The target is a DUF1488 domain-containing protein from Alphaproteobacteria.

Target sequence: METGTGAAGTGDGQPVWRQDIEALAFRPPGHDGRCAVHRLAFRTLIGGGQPPAAAECLAYFRLHRPAFERAAADKIARRGLPPDASLHLTSRDVGRAMTAEATDTGTAGAGAGRRVN

Starting minibinder sequence: SSAERELVFDESFESDIVEEVALEKERRHGIPAREVIDYIRERGLGIELRRALRNGDSARFERIVERIRREVAAR

The two are predicted to dock like this:
Amino acid sequence: METGTGAAGTGDGQPVWRQDIEALAFRPPGHDGRCAVHRLAFRTLIGGGQPPAAAECLAYFRLHRPAFERAAADKIARRGLPPDASLHLTSRDVGRAMTAEATDTGTAGAGAGRRVN
Amino acid sequence: SSAERELVFDESFESDIVEEVALEKERRHGIPAREVIDYIRERGLGIELRRALRNGDSARFERIVERIRREVAAR
């Protein structure tokens, strides 16, 4: 569970729960600044009735990490952020990226191999 | 510390958290997000939400969010 409070990975790329701001922080690939995702955004994305615990937010991030990284990259590019700039993602930013990720990966079962003879 | 490696609680952060509150109220309660944003802006509550988060005062954050829901729903 979460007996090791705040003890996620050790490197710049590992997500860290920031209890002081109720947010997950991570470093987007190729960027020096930190990106934050508030607990409320996770609540919206997950859809539960209660705000999710830090462990739930971390698990959700790990499950959908490519979408979070894509959302961050897109926002950095859209806003022309310098490499050191911090940024925040809303659930809307992440949701758009999830749709894009699903589109890119959802076609593994194309039916091209079935013959009718 | 190198410049800008820490998270910055500026107007961009405030705008994002206000948007998030509004999206949550729209999703959960059917209140148009625009109305929620307008109420927050009218009452200067974005600064209060940001301060509650910066100070780790989740109880205050939740009280402000519930006030927003109640007051917007009553109008």
């Amino acid at each position: 569970m979460e007996t090791g409070t705040g003890a996620a990975g050790t490197g710049d790329g590992q997500p860290v729960w920031r209890q002081d701001i109720e947010a997950l922080a991570f470093r987007p690939p190729g960027h020096d600044g930190r990106c934050a995702v508030h607990r409320l955004a996770f609540r919206t994305l997950i859809g539960g009735g209660q705000p999710p615990a830090a462990a739930e937010c971390l698990a959700y991030f790990r499950l959908h990490r490519p979408a979070f990284e894509r959302a961050a990259a897109d926002k950095i590019a859209r806003r022309g952020l310098p490499p050191d700039a911090s940024l925040h993602l809303t659930s809307r930013d992440v949701g758009r990226a999830m749709t894009a990720e699903a589109t890119d990966t959802g076609t593994a079962g194309a039916g091209a191999g079935r013959r009718v003879n | 510390s190198s410049a800008e490696r820490e998270l910055v609680f500026d107007e961009s952060f405030e705008s994002d958290i206000v948007e998030e509150v509004a999206l949550e109220k729209e999703r959960r309660h059917g209140i148009p997000a625009r109305e929620v944003i307008d109420y927050i802006r009218e009452r200067g509550l974005g600064i209060e939400l940001r301060r509650a988060l910066r100070n780790g005062d989740s109880a205050r954050f939740e009280r402000i969010v519930e006030r927003i829901r109640r007051e917007v729903a009553a109008r």

All structures and changes in binding described here are computed predictions, not measurements.

Problem: Do the binder replacements E24D and E62R leave predicted binding unchanged?

Solution: No, predicted binding goes up, and both enter the working design. On the binder's first helix, the shorter Asp24 keeps the salt bridge to target Arg43 and the packing against Leu40. On its fourth helix, Glu62 had no lasting contact, whereas Arg62 pairs with target Glu22, despite lying near the positive Arg39. The new charge pair plausibly helps, though the two replacements are not tested separately.

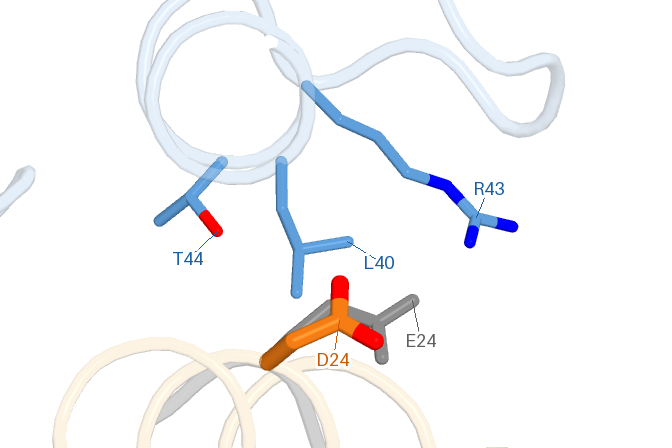
E24D beside target Leu40, Arg43 and Thr44, with the old side chain gray, the new one orange and target residues blue. These views use one predicted model apiece and draw its polar contacts as dashes; the description keeps to bonds found in a majority of the models.

Problem: If I introduce I17D and R62Q, does predicted binding go down?

Solution: Yes, it is predicted to drop sharply, and neither is kept. The variant has no reliable bound arrangement, so only the old contacts offer clues. Binder Ile17, in the first helix, rested against target His38, and aspartate may put a charge where it is poorly tolerated. Neutral Gln62 cannot form the salt bridge with target Glu22.

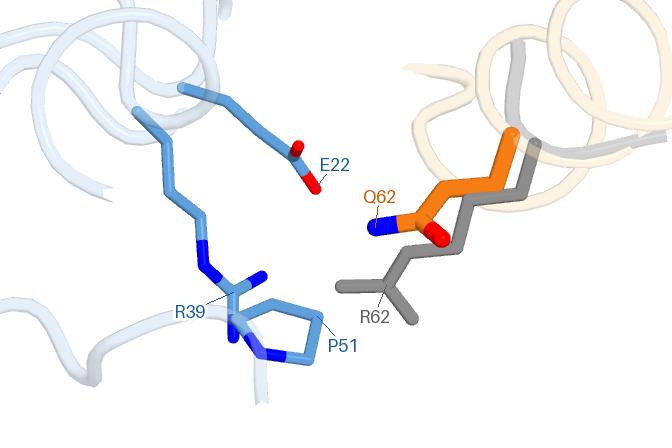
R62Q, overlaid on the earlier pose, near target Glu22, Arg39 and Pro51.

Problem: Hypothetically, would F13L and L23F make predicted binding worse or better?

Solution: Worse, by prediction, so the working design stays. Both first-helix positions keep their target partners, Leu13 against His88 and Phe23 against Arg92. However, binder Ser12 loses its hydrogen bond to target Arg79, and binder Glu20 and Arg27 stop packing on target Thr90 and Thr44, respectively. Moving the aromatic bulk along the helix may disturb how it sits.

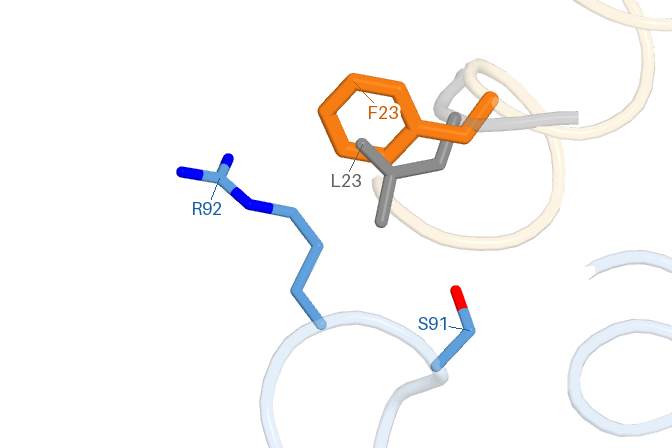
L23F beside target Ser91 and Arg92.

Problem: Are E4D and E20Q expected to hold the target more firmly than the working design does?

Solution: Yes, more firmly in the prediction, and both are carried forward. Like the glutamate before it, binder Gln20 in the first helix hydrogen-bonds to target Ser91 and packs against Leu40, Ala41 and Thr90. It adds hydrogen bonds to target Thr44 and the Leu40 backbone. An amide can both donate and accept such bonds, which may suit this site and offset the packing lost between binder Asp16 and target Thr90, and binder Leu53 and target His38. Asp4, in the binder's opening loop, only grazes target Arg34, making Gln20 the likelier contributor.

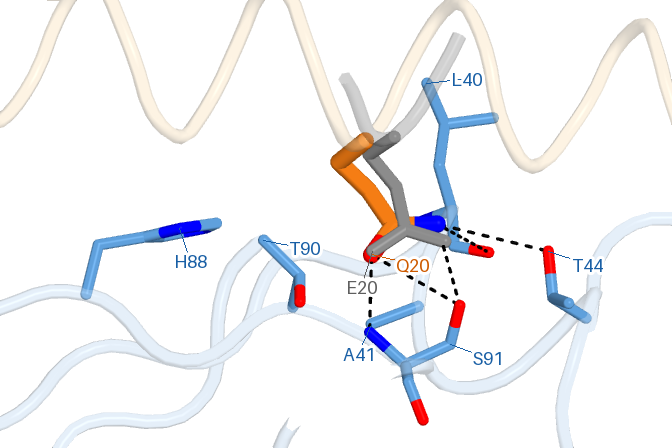
E20Q among target Leu40, Ala41, Thr44, Thr90 and Ser91.

Problem: Which predicted bin fits D4Q with L7D: stronger binder, weaker binder or no change?

Solution: Weaker binder, by a wide predicted margin, and both are dropped. In the binder's loop, Leu7 lay against target Arg34 and Ala36, but Asp7 merely brushes Ser86. Gln4 trades a faint touch on target Arg34 for one on Arg18. Binder Val8 switches its backbone hydrogen bond from target Ser86 to His88, while binder Ser12 lets go of target Arg79 and binder Asp24 of target Leu40. The loop seems to need a nonpolar anchor at position 7.

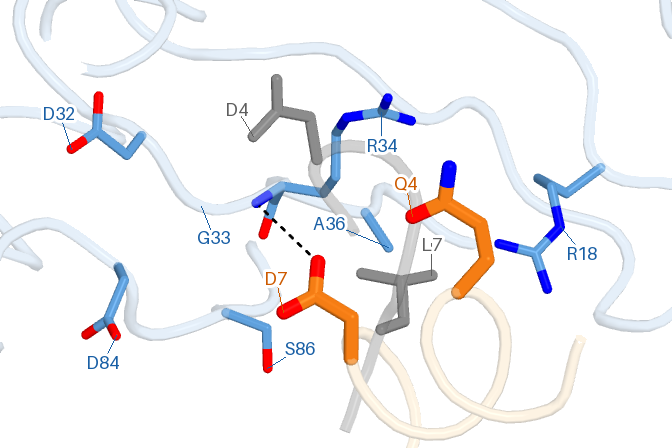
L7D and D4Q near target Arg18, Arg34, Ala36 and Ser86.

Problem: Compared with the working design, does the D4N, F13A and S58A variant have improved predicted binding?

Solution: Yes, predicted binding has improved, and all three join the working design. Binder Ala13 still meets target His88, and Ala58, in the fourth helix, still meets target Glu22. Asn4 makes no lasting contact. The gains appear in the binder's loop, where Val8 adds a backbone hydrogen bond to target His88 and Phe9 now packs against it. Removing the ring at position 13 may make room for this, though no variant isolates that replacement.

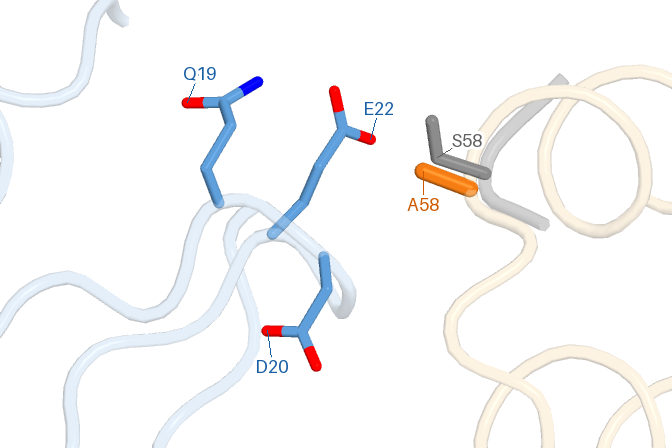
S58A near target Gln19, Asp20 and Glu22.

Problem: Do I17L and L53F leave predicted binding unchanged?

Solution: No, predicted binding goes down, and neither is retained. Binder Ile17 has no lasting contact in the working design, while Leu17 reaches target His38. In the binder's third helix, Leu53 touched target Ile21, and Phe53 adds His38 and His88. Yet binder Val8 loses its backbone bond to target His88. The extra packing may come at the price of crowding the loop.

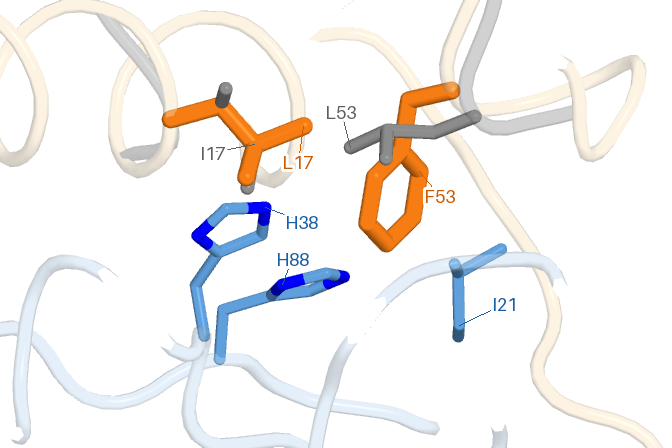
L53F and I17L beside target Ile21, His38 and His88.

Problem: If I introduce E6A, F9L and D16E, does predicted binding go down?

Solution: Yes, the predicted fall is steep, so the working design stands. In the binder's loop, Ala6 gives up a slight touch on target Ser86, and Leu9 keeps target Ile21 but misses His88, which Phe9 reached. In the first helix, Glu16 preserves the salt bridges to target Lys75 and Arg79 and adds packing on Thr90. The hydrogen bonds from binder Val8 to target His88 and binder Ser12 to target Arg79 disappear. Losing the ring at position 9 could loosen this region, although the longer acid may share the blame.

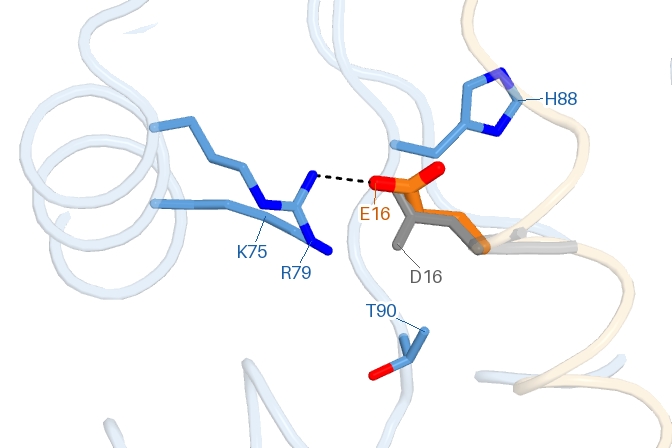
D16E among target Lys75, Arg79, His88 and Thr90.

Problem: Hypothetically, would L7E and A58L make predicted binding worse or better?

Solution: Much worse, by prediction, and both are set aside. Binder Glu7 abandons leucine's packing on target Arg34 and Ala36 for a backbone hydrogen bond to Ser86. Binder Leu58 touches target Glu22 as alanine did, but the binder as a whole shifts position. As with L7D, an acid seems a poor substitute for the nonpolar side chain, even with an arginine nearby. Added bulk at position 58 may also matter.

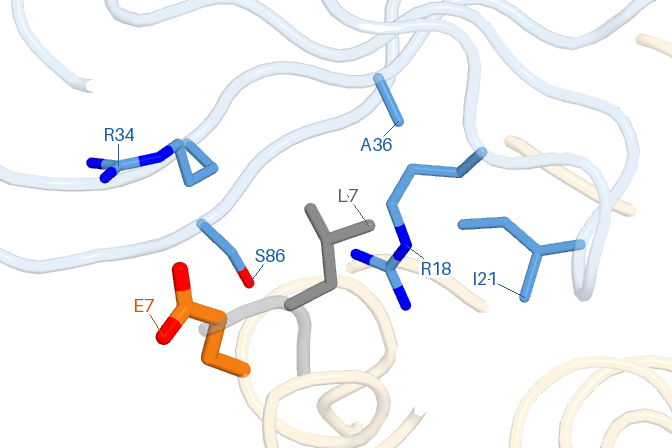
L7E near target Arg18, Ile21, Arg34, Ala36 and Ser86.

Problem: Are R28D and A58K expected to hold the target more firmly than the working design does?

Solution: No, less firmly in the prediction, so neither is adopted. Binder Asp28, in the first helix, turns a like-charge encounter with target Arg43 into a salt bridge. However, Arg28 also packed against that residue and hydrogen-bonded to the backbone of target Gly49, and both contacts vanish. Binder Lys58 packs on target Glu22 without forming a salt bridge. Arginine's reach may be worth more than matched charges, or position 58 may favor a small residue.

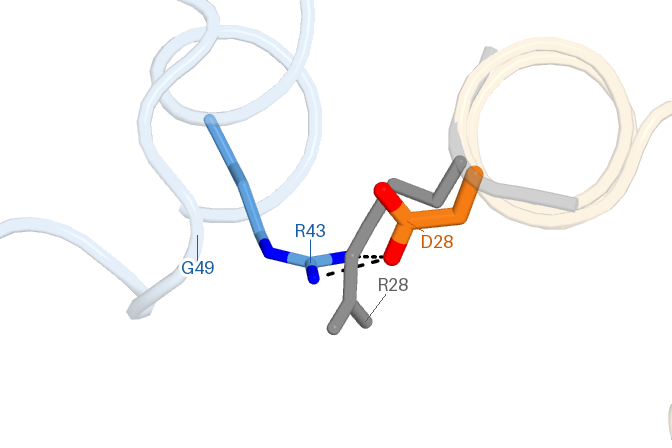
R28D beside target Arg43 and Gly49.

Problem: Which predicted bin fits D24M with R27H: stronger binder, weaker binder or no change?

Solution: Weaker binder, with a large predicted loss, and the working design is unchanged. Binder Met24 only skims target Arg43, giving up aspartate's salt bridge and its packing on Leu40. One turn along, His27 loses the packing and backbone hydrogen bond that Arg27 made with target Thr44. Binder Asn4 picks up target Arg18, but binder Val8 loses its bond to target His88, and binder Glu19 its salt bridge to target Arg92. Removing two neighboring polar anchors probably unsettles the helix's fit.

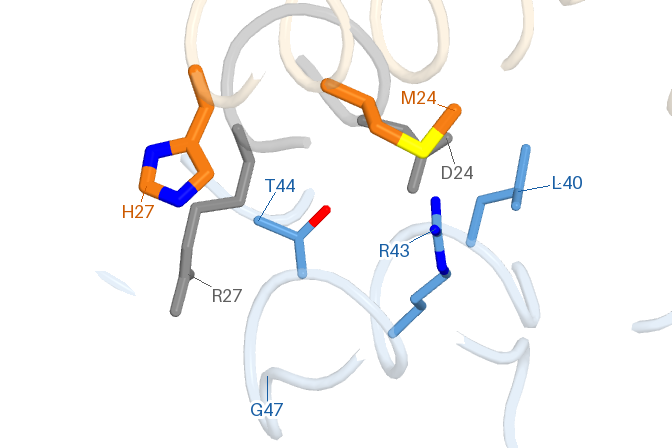
R27H and D24M near target Leu40, Arg43, Thr44 and Gly47.

Problem: Compared with the working design, does the N4D, A13S and D16E variant have improved predicted binding?

Solution: No, predicted binding has declined, and none is kept. Binder position 4 still has no lasting partner, Ser13 meets target His88 as alanine did, and Glu16 retains aspartate's contacts with target Lys75, Arg79 and His88. The contacts do not explain the decline. Serine's lower tendency to form a helix and glutamate's extra length are possible causes.

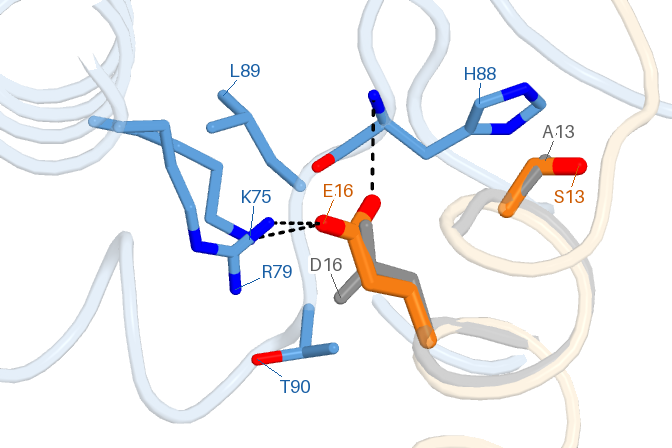
D16E and A13S near target Lys75, Arg79, His88 and Thr90.

Problem: Do L23I and D24M leave predicted binding unchanged?

Solution: No, predicted binding plunges, and both are discarded. No dependable pose emerges. Binder Leu23 packed on target Arg92, and isoleucine, which branches closer to the backbone, may fit there less well. Methionine cannot reproduce the salt bridge from binder Asp24 to target Arg43. Both variants carrying D24M fare badly, which suggests that this charge matters, though each includes another replacement.

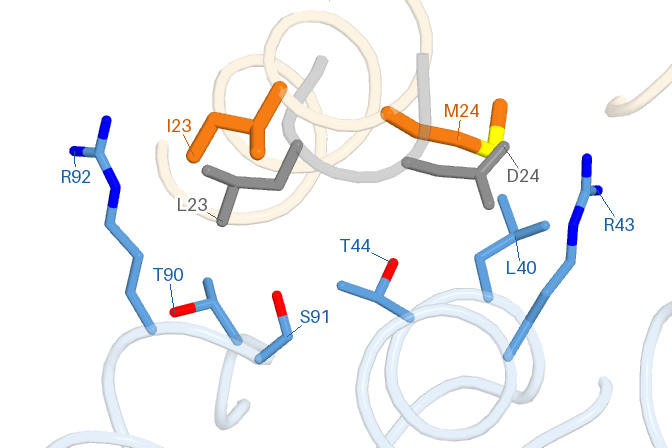
L23I and D24M near target Leu40, Arg43, Thr44 and Arg92.

Problem: If I introduce S2T and Q20Y, does predicted binding go down?

Solution: Yes, predicted binding drops heavily, and the working design remains. The variant cannot be placed on the target with confidence. Binder Ser2, in the opening loop, had no lasting contact, so suspicion falls on position 20. Glutamine fitted among target Leu40, Ala41, Thr44, Thr90 and Ser91, and a rigid tyrosine ring is probably too large to occupy that space or repeat its hydrogen bonds.

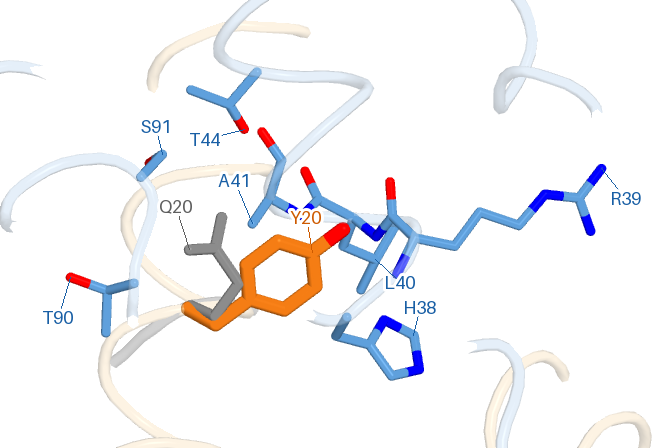
Q20Y, overlaid on the earlier pose, among target Leu40, Ala41, Thr44, Thr90 and Ser91.

Problem: Hypothetically, would N4D, L7F and D16E make predicted binding worse or better?

Solution: Far worse, by prediction, and none goes forward. There is no trustworthy pose to inspect. Binder Asn4 had no lasting contact, Leu7 fitted against target Arg34 and Ala36, and Asp16 bridged target Lys75 and Arg79. N4D and D16E cost less when combined with A13S, hinting that phenylalanine is too bulky at position 7. Being nonpolar may not be enough there.

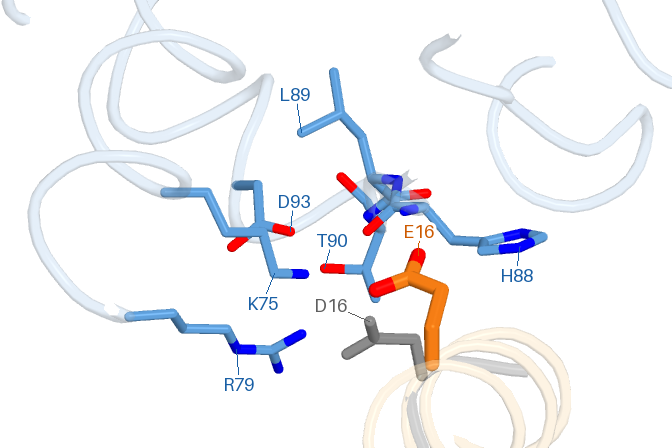
D16E, overlaid on the earlier pose, near target Lys75, Arg79, His88 and Thr90.

Problem: Are N4R and K25D expected to hold the target more firmly than the working design does?

Solution: No, about as firmly in the prediction, so the working design is kept. Binder Arg4, like asparagine, finds no lasting partner. In the first helix, Asp25 removes the like-charge pairing of binder Lys25 with target Arg43 but makes no steady contact of its own. Both positions appear peripheral.

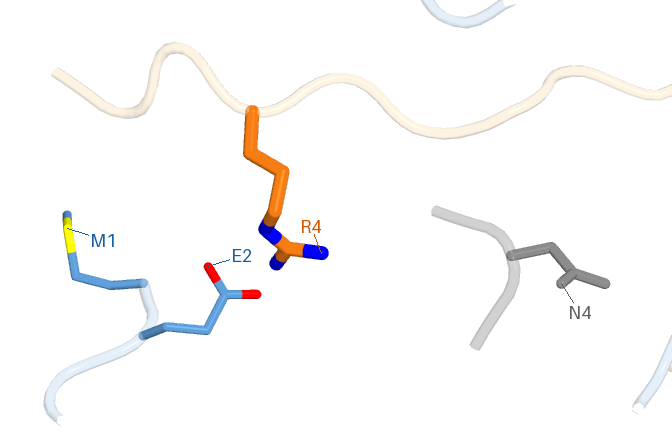
N4R, with the earlier binder overlaid on the new pose, near target Met1 and Glu2.

Problem: Which predicted bin fits S2K, E6W and F9N together: stronger binder, weaker binder or no change?

Solution: Weaker binder, as predicted, and none is carried forward. All three lie in the binder's loop. Lys2, like serine, has no lasting contact, and Trp6 packs on target Ser86, which glutamate only grazed. Asn9 loses phenylalanine's contacts with target Ile21 and His88. Binder Val8 also loses both backbone bonds, and binder Leu7 comes off target Arg34. As with F9L, the pattern suggests that the ring helps seat the loop.

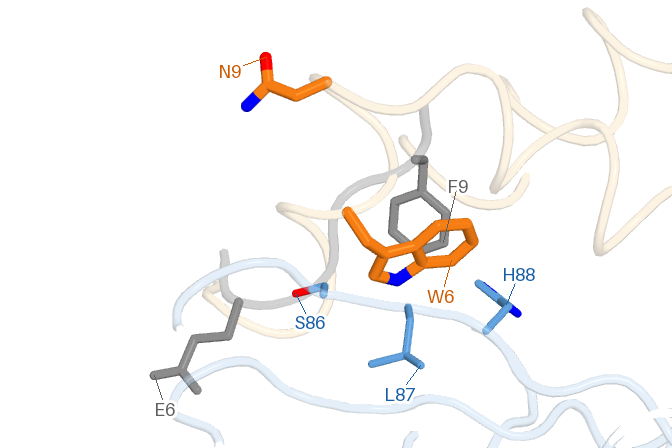
E6W and F9N, with the earlier binder overlaid on the new pose, near target Ser86, Leu87 and His88.

The best design overall carries E4N, F13A, E20Q, E24D, S58A and E62R. It is predicted to bind far better than the starting minibinder, with a confidently modelled interface.

Final sequence: SSANRELVFDESAESDIVEQVALDKERRHGIPAREVIDYIRERGLGIELRRALRNGDAARFRRIVERIRREVAAR

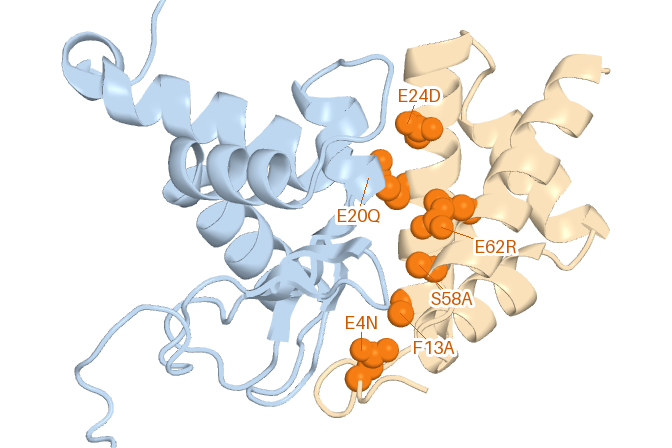
The final complex, with the target pale blue, the binder pale orange and side chains that differ from the start as orange spheres.

Since the replacements come in groups, the lessons for single positions are inferences. In the binder's loop, the predictions favor a medium-sized nonpolar Leu7 against target Arg34 and Ala36, and an aromatic Phe9 against target Ile21 and His88. Between them, the backbone of binder Val8 bonds to target Ser86 and His88.

Along the binder's first helix, they favor a small Ala13 beside target His88, a short acidic Asp16 between target Lys75 and Arg79, and an amide at Gln20 bonding to target Leu40, Thr44 and Ser91. Binder Leu23 packs on target Arg92, an acid at binder position 24 pairs with target Arg43, and the long binder Arg27 and Arg28 reach the target backbone at Thr44 and Gly49. On the binder's fourth helix, a small Ala58 and a positive Arg62 suit target Glu22, while Phe61 rests on target His38 and Leu40.

The predictions disfavor variants with an acid at binder position 7 or 17, a ring at 7, 20, 23 or 53, a long side chain at 58, or the loss of Phe9 or the charge at 24. A new contact or salt bridge offers little predicted benefit when it comes at the expense of the existing packing and backbone hydrogen bonds.